The target was a helix-turn-helix domain-containing protein from Streptomyces, or possibly one domain of it: MSIRLRTDAFRELAQTHGHLTMQQQATAAGLGIGTISRLRSGEPAGQRAVAALLTVYGVEFDDLFQVTATVPAPRKPVAV

The starting binder was a nanobody (VHH): QVQLQESGGGLVQAGGSLRLSCAASERSALIRNVGWFRQGPGKEREFAAAIKTSNGRTYYADSVKGRFTISRDNDKNTVYLQMNSLKPDDTAVYYCAAELITGGSDPSTAGNYDYWGQGTQVTVSS

In silico complex, binder last:
Amino acid sequence: MSIRLRTDAFRELAQTHGHLTMQQQATAAGLGIGTISRLRSGEPAGQRAVAALLTVYGVEFDDLFQVTATVPAPRKPVAV
Amino acid sequence: QVQLQESGGGLVQAGGSLRLSCAASERSALIRNVGWFRQGPGKEREFAAAIKTSNGRTYYADSVKGRFTISRDNDKNTVYLQMNSLKPDDTAVYYCAAELITGGSDPSTAGNYDYWGQGTQVTVSS
């Protein structure tokens, strides 16, 4: 499974915060411009990038990210 | 600004069905949930159903679970509430509402919704 940015939501959310360029977006999140570029292109997001963007914009994970199921359910069931 | 327009209300006999529609004036990726609330005569406004726009997850009040189905047409900015097996107690003004993604919230709490439609009357006769 991989985590990917909801690019439409990110674009609108960044616009409401005045982050109109990738440089502004990168600076606001403390991420590299290359990282922002890859996320916006649909590449998998790492834990650091996820945490940074959720913190900057104050939203829930599902608001800004989606889980892409390229592999079936987890191999190790976890007891409650 | 998003404007919501309900339609599909009317008079129906008990056991019947109606389908409500909620059309949004524009697409917005900032909407987390679209919900339906209802207020019957002399009653407090209560939650009926909601759908999360990001993944289609649905939420239902116990009083409507199994009888109502909420769905969304992603291409038309429209949310539907299919109401089956209607009872006189379902008589109410039904309101469509939209919740923005600013902060965490419970989809069943009316105070978390930022935009509201004008309501459509549903009357279920016995």

The site had two parts. One was a helical stretch of the target carrying Asp8, Ala9, Glu12, Leu13 and Thr16, preceded by Arg6 in a loop. The other came later in the chain, with Val59 and Glu60 in a loop and Asp62 and Asp63 in a helix. Numbering is sequential along each chain and follows no antibody scheme.

Structures and outcomes alike were computed rather than measured, so each change in binding reflects a model's judgment of the interface. Every variant was built on the best design so far, called the incumbent, and compared with it. Swaps are always in the binder. The first incumbent was the starting nanobody, which the model could not place reliably on the target.

The Gly104Ser variant was predicted to keep about the same affinity. This CDR3 swap gave a flexible glycine a small polar side chain. Neither version had a dependable pose, so there were no contacts to interpret, and the swap was dropped.

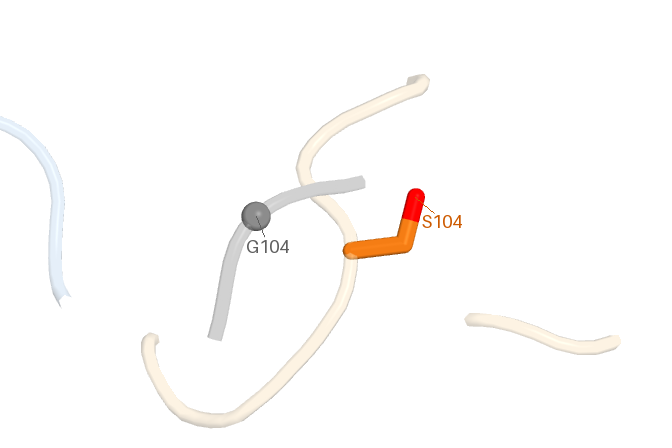
Gly104Ser, with the old binder laid onto the new pose and no target residue near enough to draw; close-ups show the old side chain in gray, the new in orange and target residues in blue. Only one of the repeated predictions is pictured each time, with dashes for its possible hydrogen bonds; a bond that most other predictions lack is treated as absent in the text.

Gly103Thr was computed to be roughly neutral for binding. Threonine branches close to the backbone and restricts it far more than glycine does, but this change to CDR3 left the binder's placement unresolved. Gly103 stayed.

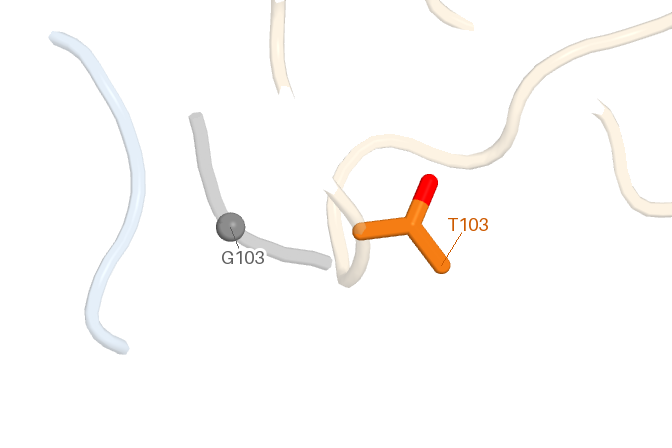
Gly103Thr, with the old binder laid onto the new pose and no target residue within drawing range.

Per the model, Leu30Gln probably lowered affinity for the target. It replaced a hydrophobic CDR1 side chain with a polar one of similar size. With both poses uncertain, no particular contact could be blamed, though the result hinted that a nonpolar residue was useful here. Leu30 was kept.

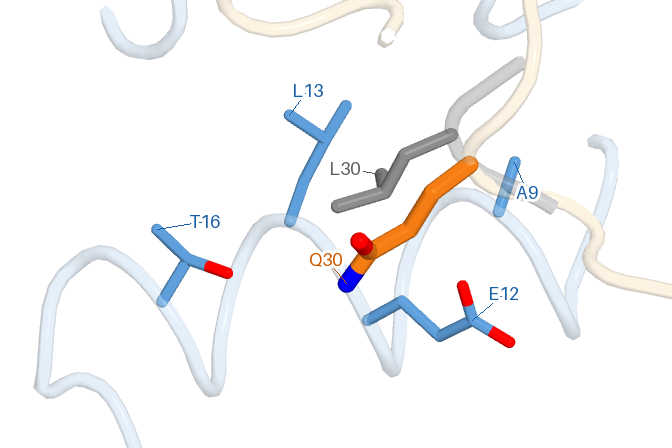
Leu30Gln, shown with target Ala9, Glu12, Leu13 and Thr16.

The predicted binding call for Ser54Gly/Gly104Leu was essentially no change. The pair removed a hydroxyl-bearing side chain from CDR2 and added a hydrophobic one to CDR3. The binder still had no trustworthy position on the target, and neither swap was retained.

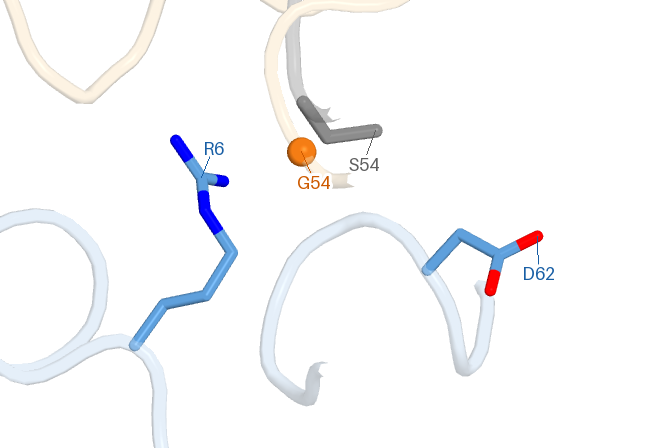
The Ser54Gly swap, shown with target Arg6 and Asp62.

Ser28Thr seemed to enhance predicted affinity. A defined pose emerged, in which Thr28 of CDR1 hydrogen-bonded to the target's Glu12. Serine has a hydroxyl too, so the bond alone was an incomplete explanation; threonine's extra methyl group may have helped steady the loop. This variant became the incumbent.

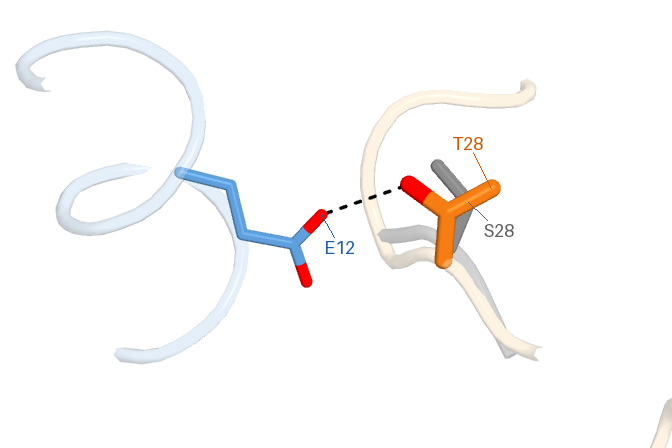
Ser28Thr, shown with target Glu12.

The Leu30Trp variant was predicted to lose a great deal of affinity. In the incumbent, Leu30 lay against the target's Glu12 and Leu13, and with tryptophan there the pose became unreliable. Both residues are hydrophobic, which suggested that shape mattered as well: a broad, rigid indole probably could not fit where leucine did. The swap was discarded.

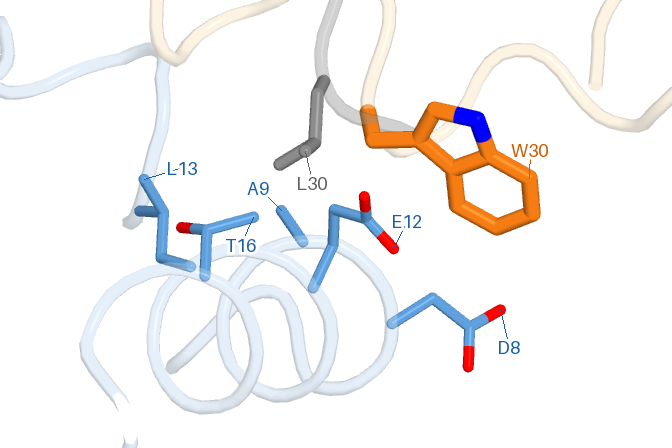
Leu30Trp, shown with target Asp8, Ala9, Glu12, Leu13 and Thr16.

Lys52Asp was strongly unfavorable for binding in the model. Lys52, in CDR2, had formed salt bridges with the target's Glu60 and Asp62, whereas the aspartate variant could not be placed with confidence. Reversing the charge beside those carboxylates most likely turned attraction into repulsion. The incumbent stood.

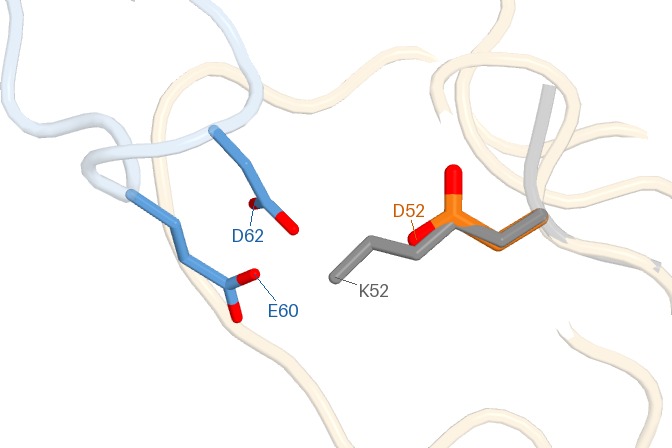
Lys52Asp, with the variant laid onto the earlier design's pose and target Glu60 and Asp62 drawn.

Per the model, Ile101Tyr/Ser105Asn probably lowered affinity sharply. Both positions are in CDR3, where Ile101 had nestled against the target's Leu13, Val59 and Asp63, and Ser105 had hydrogen-bonded to Glu60. The variant had no clear pose. Tyrosine may have been too bulky, or asparagine may have been a poor substitute for the serine hydroxyl, but their effects could not be separated. Neither was carried forward.

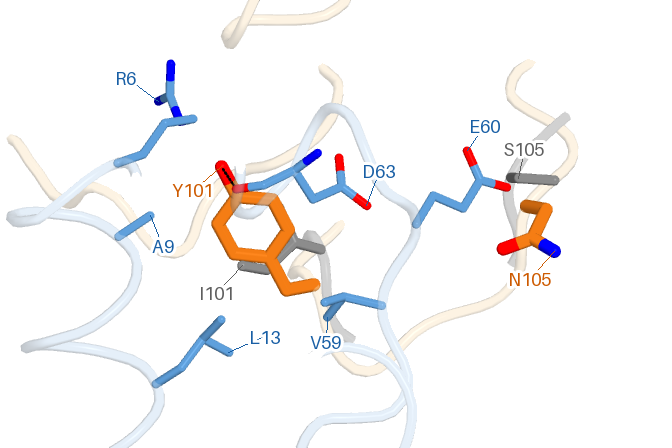
Ile101Tyr/Ser105Asn, shown with target Arg6, Ala9, Leu13, Val59, Glu60 and Asp63.

The predicted binding call for Ile101Met was a gain. Methionine kept isoleucine's packing against the target's Val59 and Asp63, though not, in this structure, against Leu13. The contacts therefore did not explain the improvement. One possibility was that an unbranched, flexible, nonpolar chain adapted better to the surface. Met101 joined Thr28 in the new incumbent.

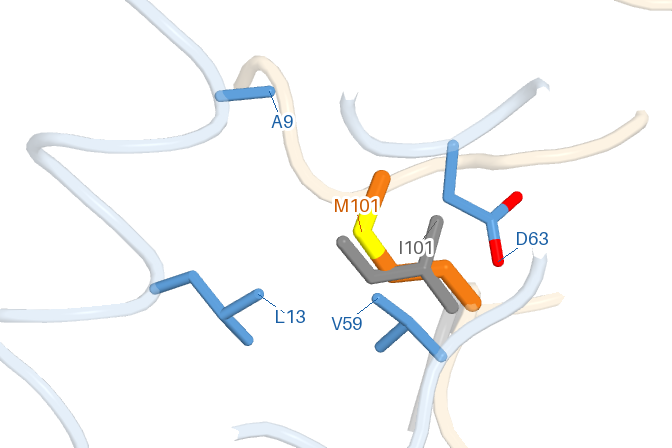
Ile101Met, shown with target Ala9, Leu13, Val59 and Asp63.

Ser54Asn/Glu99Ser appeared to enhance computed affinity. In CDR2, Ser54 had only grazed the target's Arg6 and Asp62. Asn54 rested against Arg6, hydrogen-bonded to it through its own backbone, and also bonded to the backbone of Asp62. Elsewhere, the binder's Lys52 recovered a salt bridge to Glu60 that had lapsed in the incumbent.

Position 99, in CDR3, had no consistent target contact before or after, although removing a negative charge could have helped near such an acidic site. The visible gains centered on Asn54, but neither swap was tested alone. Both entered the incumbent.

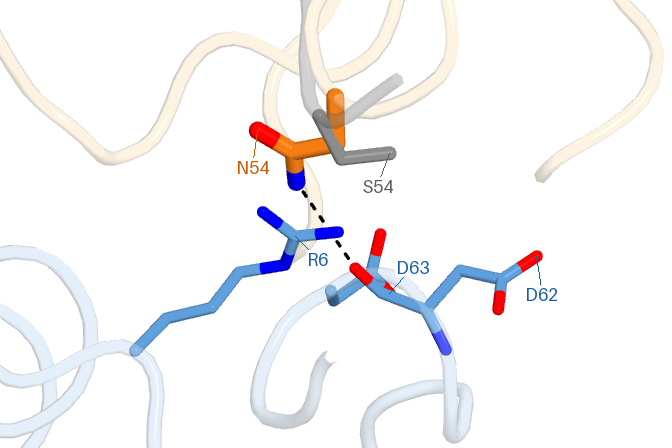
The Ser54Asn swap, shown with target Arg6, Asp62 and Asp63.

The Thr102Asn variant was predicted to lose affinity heavily. Thr102, in CDR3, had merely brushed the target's Leu13, and asparagine made no lasting contact. So small a change in contacts did not account for so large a loss. The branched threonine may have supported the loop's shape next to Met101, and it was left in place.

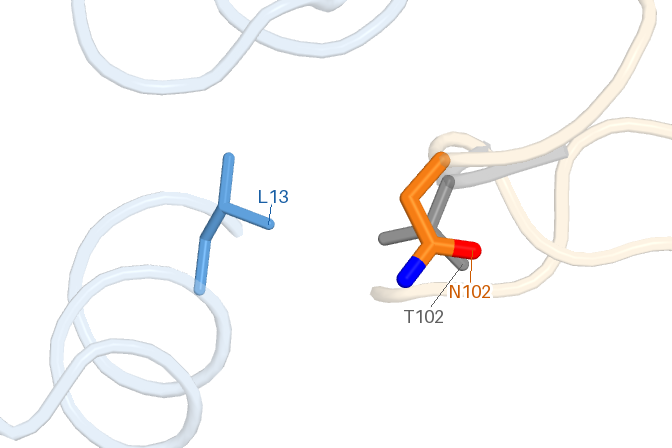
Thr102Asn, shown with target Leu13.

Thr28Asn was modelled as unfavorable for binding. The hydrogen bond from position 28 to the target's Glu12 disappeared, and asparagine found no steady partner. The backbone hydrogen bonds from the binder's Ala29 to Glu12 and from its Asn54 to Arg6 went too. An amide can donate hydrogen bonds, but it reaches farther than a threonine hydroxyl and apparently had the wrong geometry here. Thr28 remained.

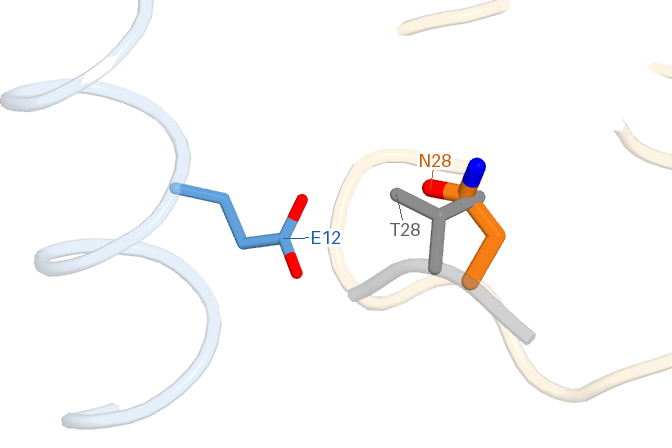
Thr28Asn, shown with target Glu12.

Per the model, Lys52Tyr/Thr53Val probably boosted affinity for the target. The lysine's salt bridges to the target's Glu60 and Asp62 were given up, as was the hydrogen bond from the binder's Ser105 to Glu60. In exchange, Tyr52 lay against Asp62 and hydrogen-bonded to both the side chain and the backbone of Asp63. Its CDR2 neighbor at position 53 made no regular target contact as either threonine or valine.

Tyrosine was the likelier contributor, though the pairing left that unproven. Salt bridges on an exposed surface compete with water, and a rigid ring bearing a well-placed hydroxyl can be worth more. The double variant took over as incumbent.

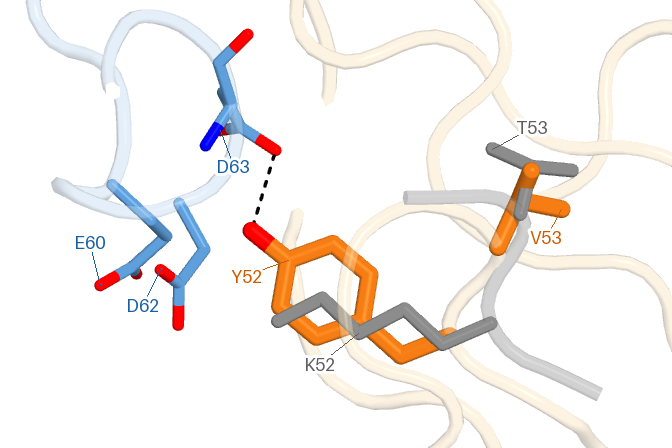
Lys52Tyr/Thr53Val, shown with target Glu60, Asp62 and Asp63.

The predicted binding call for Thr28Ser was no real change. Restoring the original serine preserved the hydrogen bond to the target's Glu12, and the binder's Ala29 now also leaned on that glutamate. Threonine's earlier advantage thus seemed to depend on the background: with the rest of the interface established, either small hydroxyl residue served. The incumbent kept Thr28.

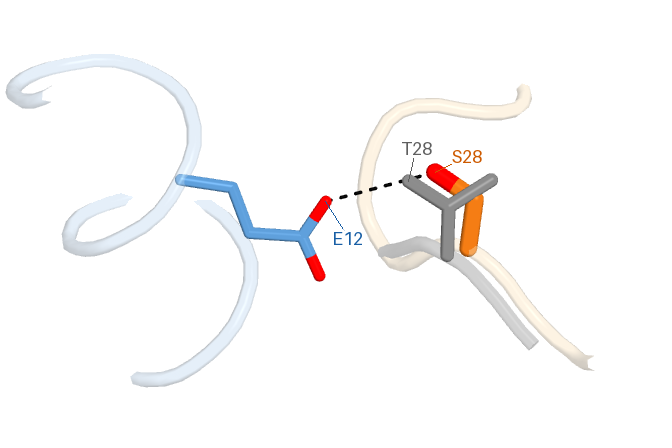
Thr28Ser, shown with target Glu12.

Ser105Arg seemed to leave predicted affinity intact. Ser105 had by now only a marginal contact with the target's Glu60. Arginine packed against that residue, formed a salt bridge with it and hydrogen-bonded to the backbone of Gly58. The richer contacts brought no clear benefit, perhaps because immobilizing a long side chain and stripping it of water cost about as much as they returned. The swap was not adopted.

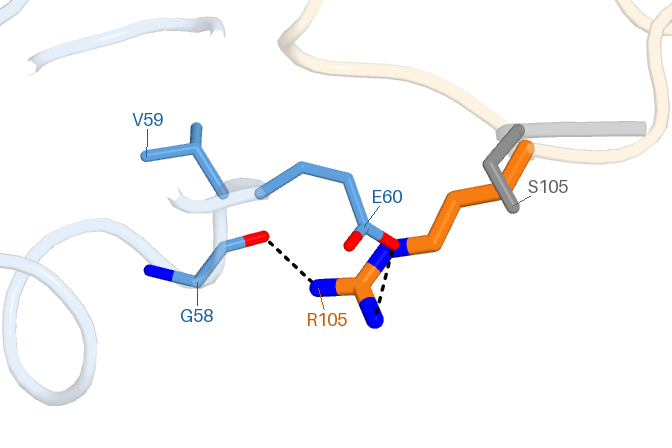
Ser105Arg, shown with target Gly58, Val59 and Glu60.

The Ala29Val variant lost affinity in the prediction. Ala29, in CDR1, had sat against the target's Asp8 and Ala9 while its backbone hydrogen-bonded to Glu12. Valine touched all of these residues but lacked the backbone bond, and the binder's Met101 lost the packing on Leu13 that it had in the incumbent. The larger, branched side chain probably held the loop slightly away from the helix. Ala29 was retained.

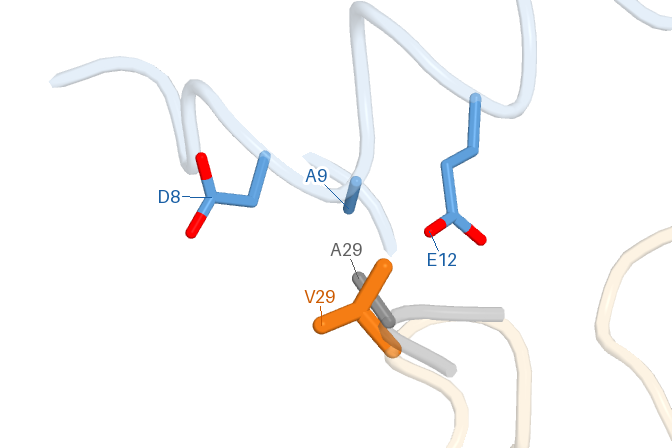
Ala29Val, shown with target Asp8, Ala9 and Glu12.

Tyr52Phe was computed to be unfavorable for binding. The ring still lay on the target's Asp62, but the hydrogen bonds to Asp63 were gone. The binder's Ser105 regained its bond to Glu60, while Met101 again slipped off Leu13. Because phenylalanine differs from tyrosine only by the hydroxyl, this was good evidence that the hydroxyl mattered in the model. Tyr52 stayed.

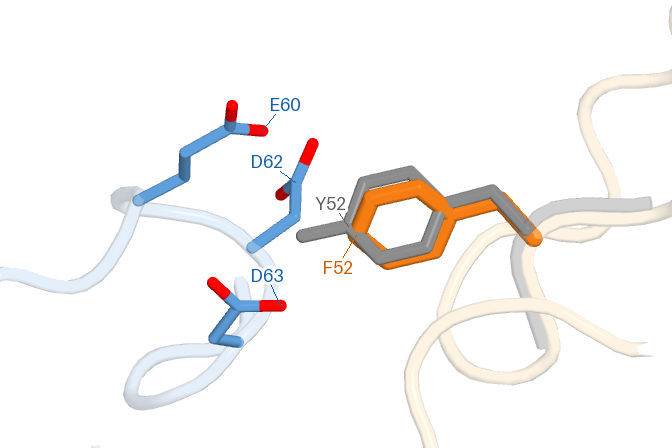
Tyr52Phe, shown with target Glu60, Asp62 and Asp63.

Per the model, Leu30Lys probably lowered affinity by a wide margin. Leucine had packed against the target's Glu12 and Leu13, whereas lysine scarcely reached Glu12 and formed no salt bridge despite the opposite charge. The binder's Ala29 lost its backbone bond to Glu12, and Met101 gained contact with Ala9 while leaving Val59. Taken with the glutamine and tryptophan results, this suggested that position 30 needed a medium-sized nonpolar side chain. The swap was rejected.

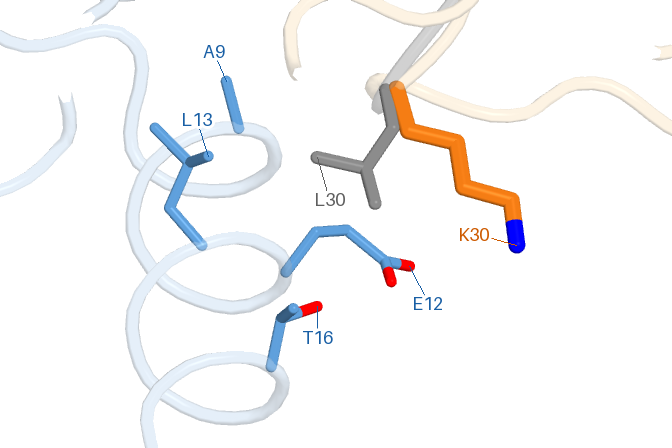
Leu30Lys, shown with target Ala9, Glu12, Leu13 and Thr16.

The best design overall carried Ser28Thr/Lys52Tyr/Thr53Val/Ser54Asn/Glu99Ser/Ile101Met. Its predicted binding was far better than that of the starting nanobody, and its interface was modelled with confidence.

Its sequence was: QVQLQESGGGLVQAGGSLRLSCAASERTALIRNVGWFRQGPGKEREFAAAIYVNNGRTYYADSVKGRFTISRDNDKNTVYLQMNSLKPDDTAVYYCAASLMTGGSDPSTAGNYDYWGQGTQVTVSS

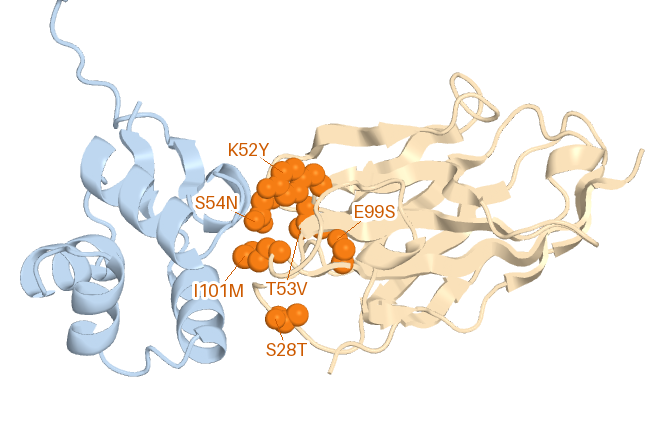
The whole final complex, with the target in pale blue, the binder in pale orange and the side chains that differ from the start as orange spheres.

Along the target's early helix, the predictions favored a close fit from CDR1. That meant a small hydroxyl residue at binder position 28 to bond with Glu12, alanine at 29 to sit on Asp8 and Ala9 with its backbone reaching Glu12, and leucine at 30 to cover Glu12 and Leu13. From CDR3, they favored a flexible nonpolar residue at 101, where methionine spanned the target's Leu13, Val59 and Asp63, with threonine kept beside it at 102.

At the target's acidic Asp62 and Asp63, the predictions favored hydrogen-bond donors. The binder's Tyr52 supplied both a ring and a hydroxyl, and Asn54, which arrived together with Ser99, linked the Asp62 backbone to Arg6. The unchanged Asn55 packed on and hydrogen-bonded to Asp62, and the unchanged Arg32 formed a salt bridge with Asp63, although neither was tested by a swap.

The choices to avoid, by these predictions, were asparagine at 28 or 102, added bulk at 29, a polar, charged or oversized residue at 30, aspartate or a ring without its hydroxyl at 52, and Tyr101 combined with Asn105. An added salt bridge to the target's Glu60 brought no clear computed benefit. Acidic as the site was, the predictions favored snug nonpolar packing and well-aimed hydrogen bonds over simply adding positive charge.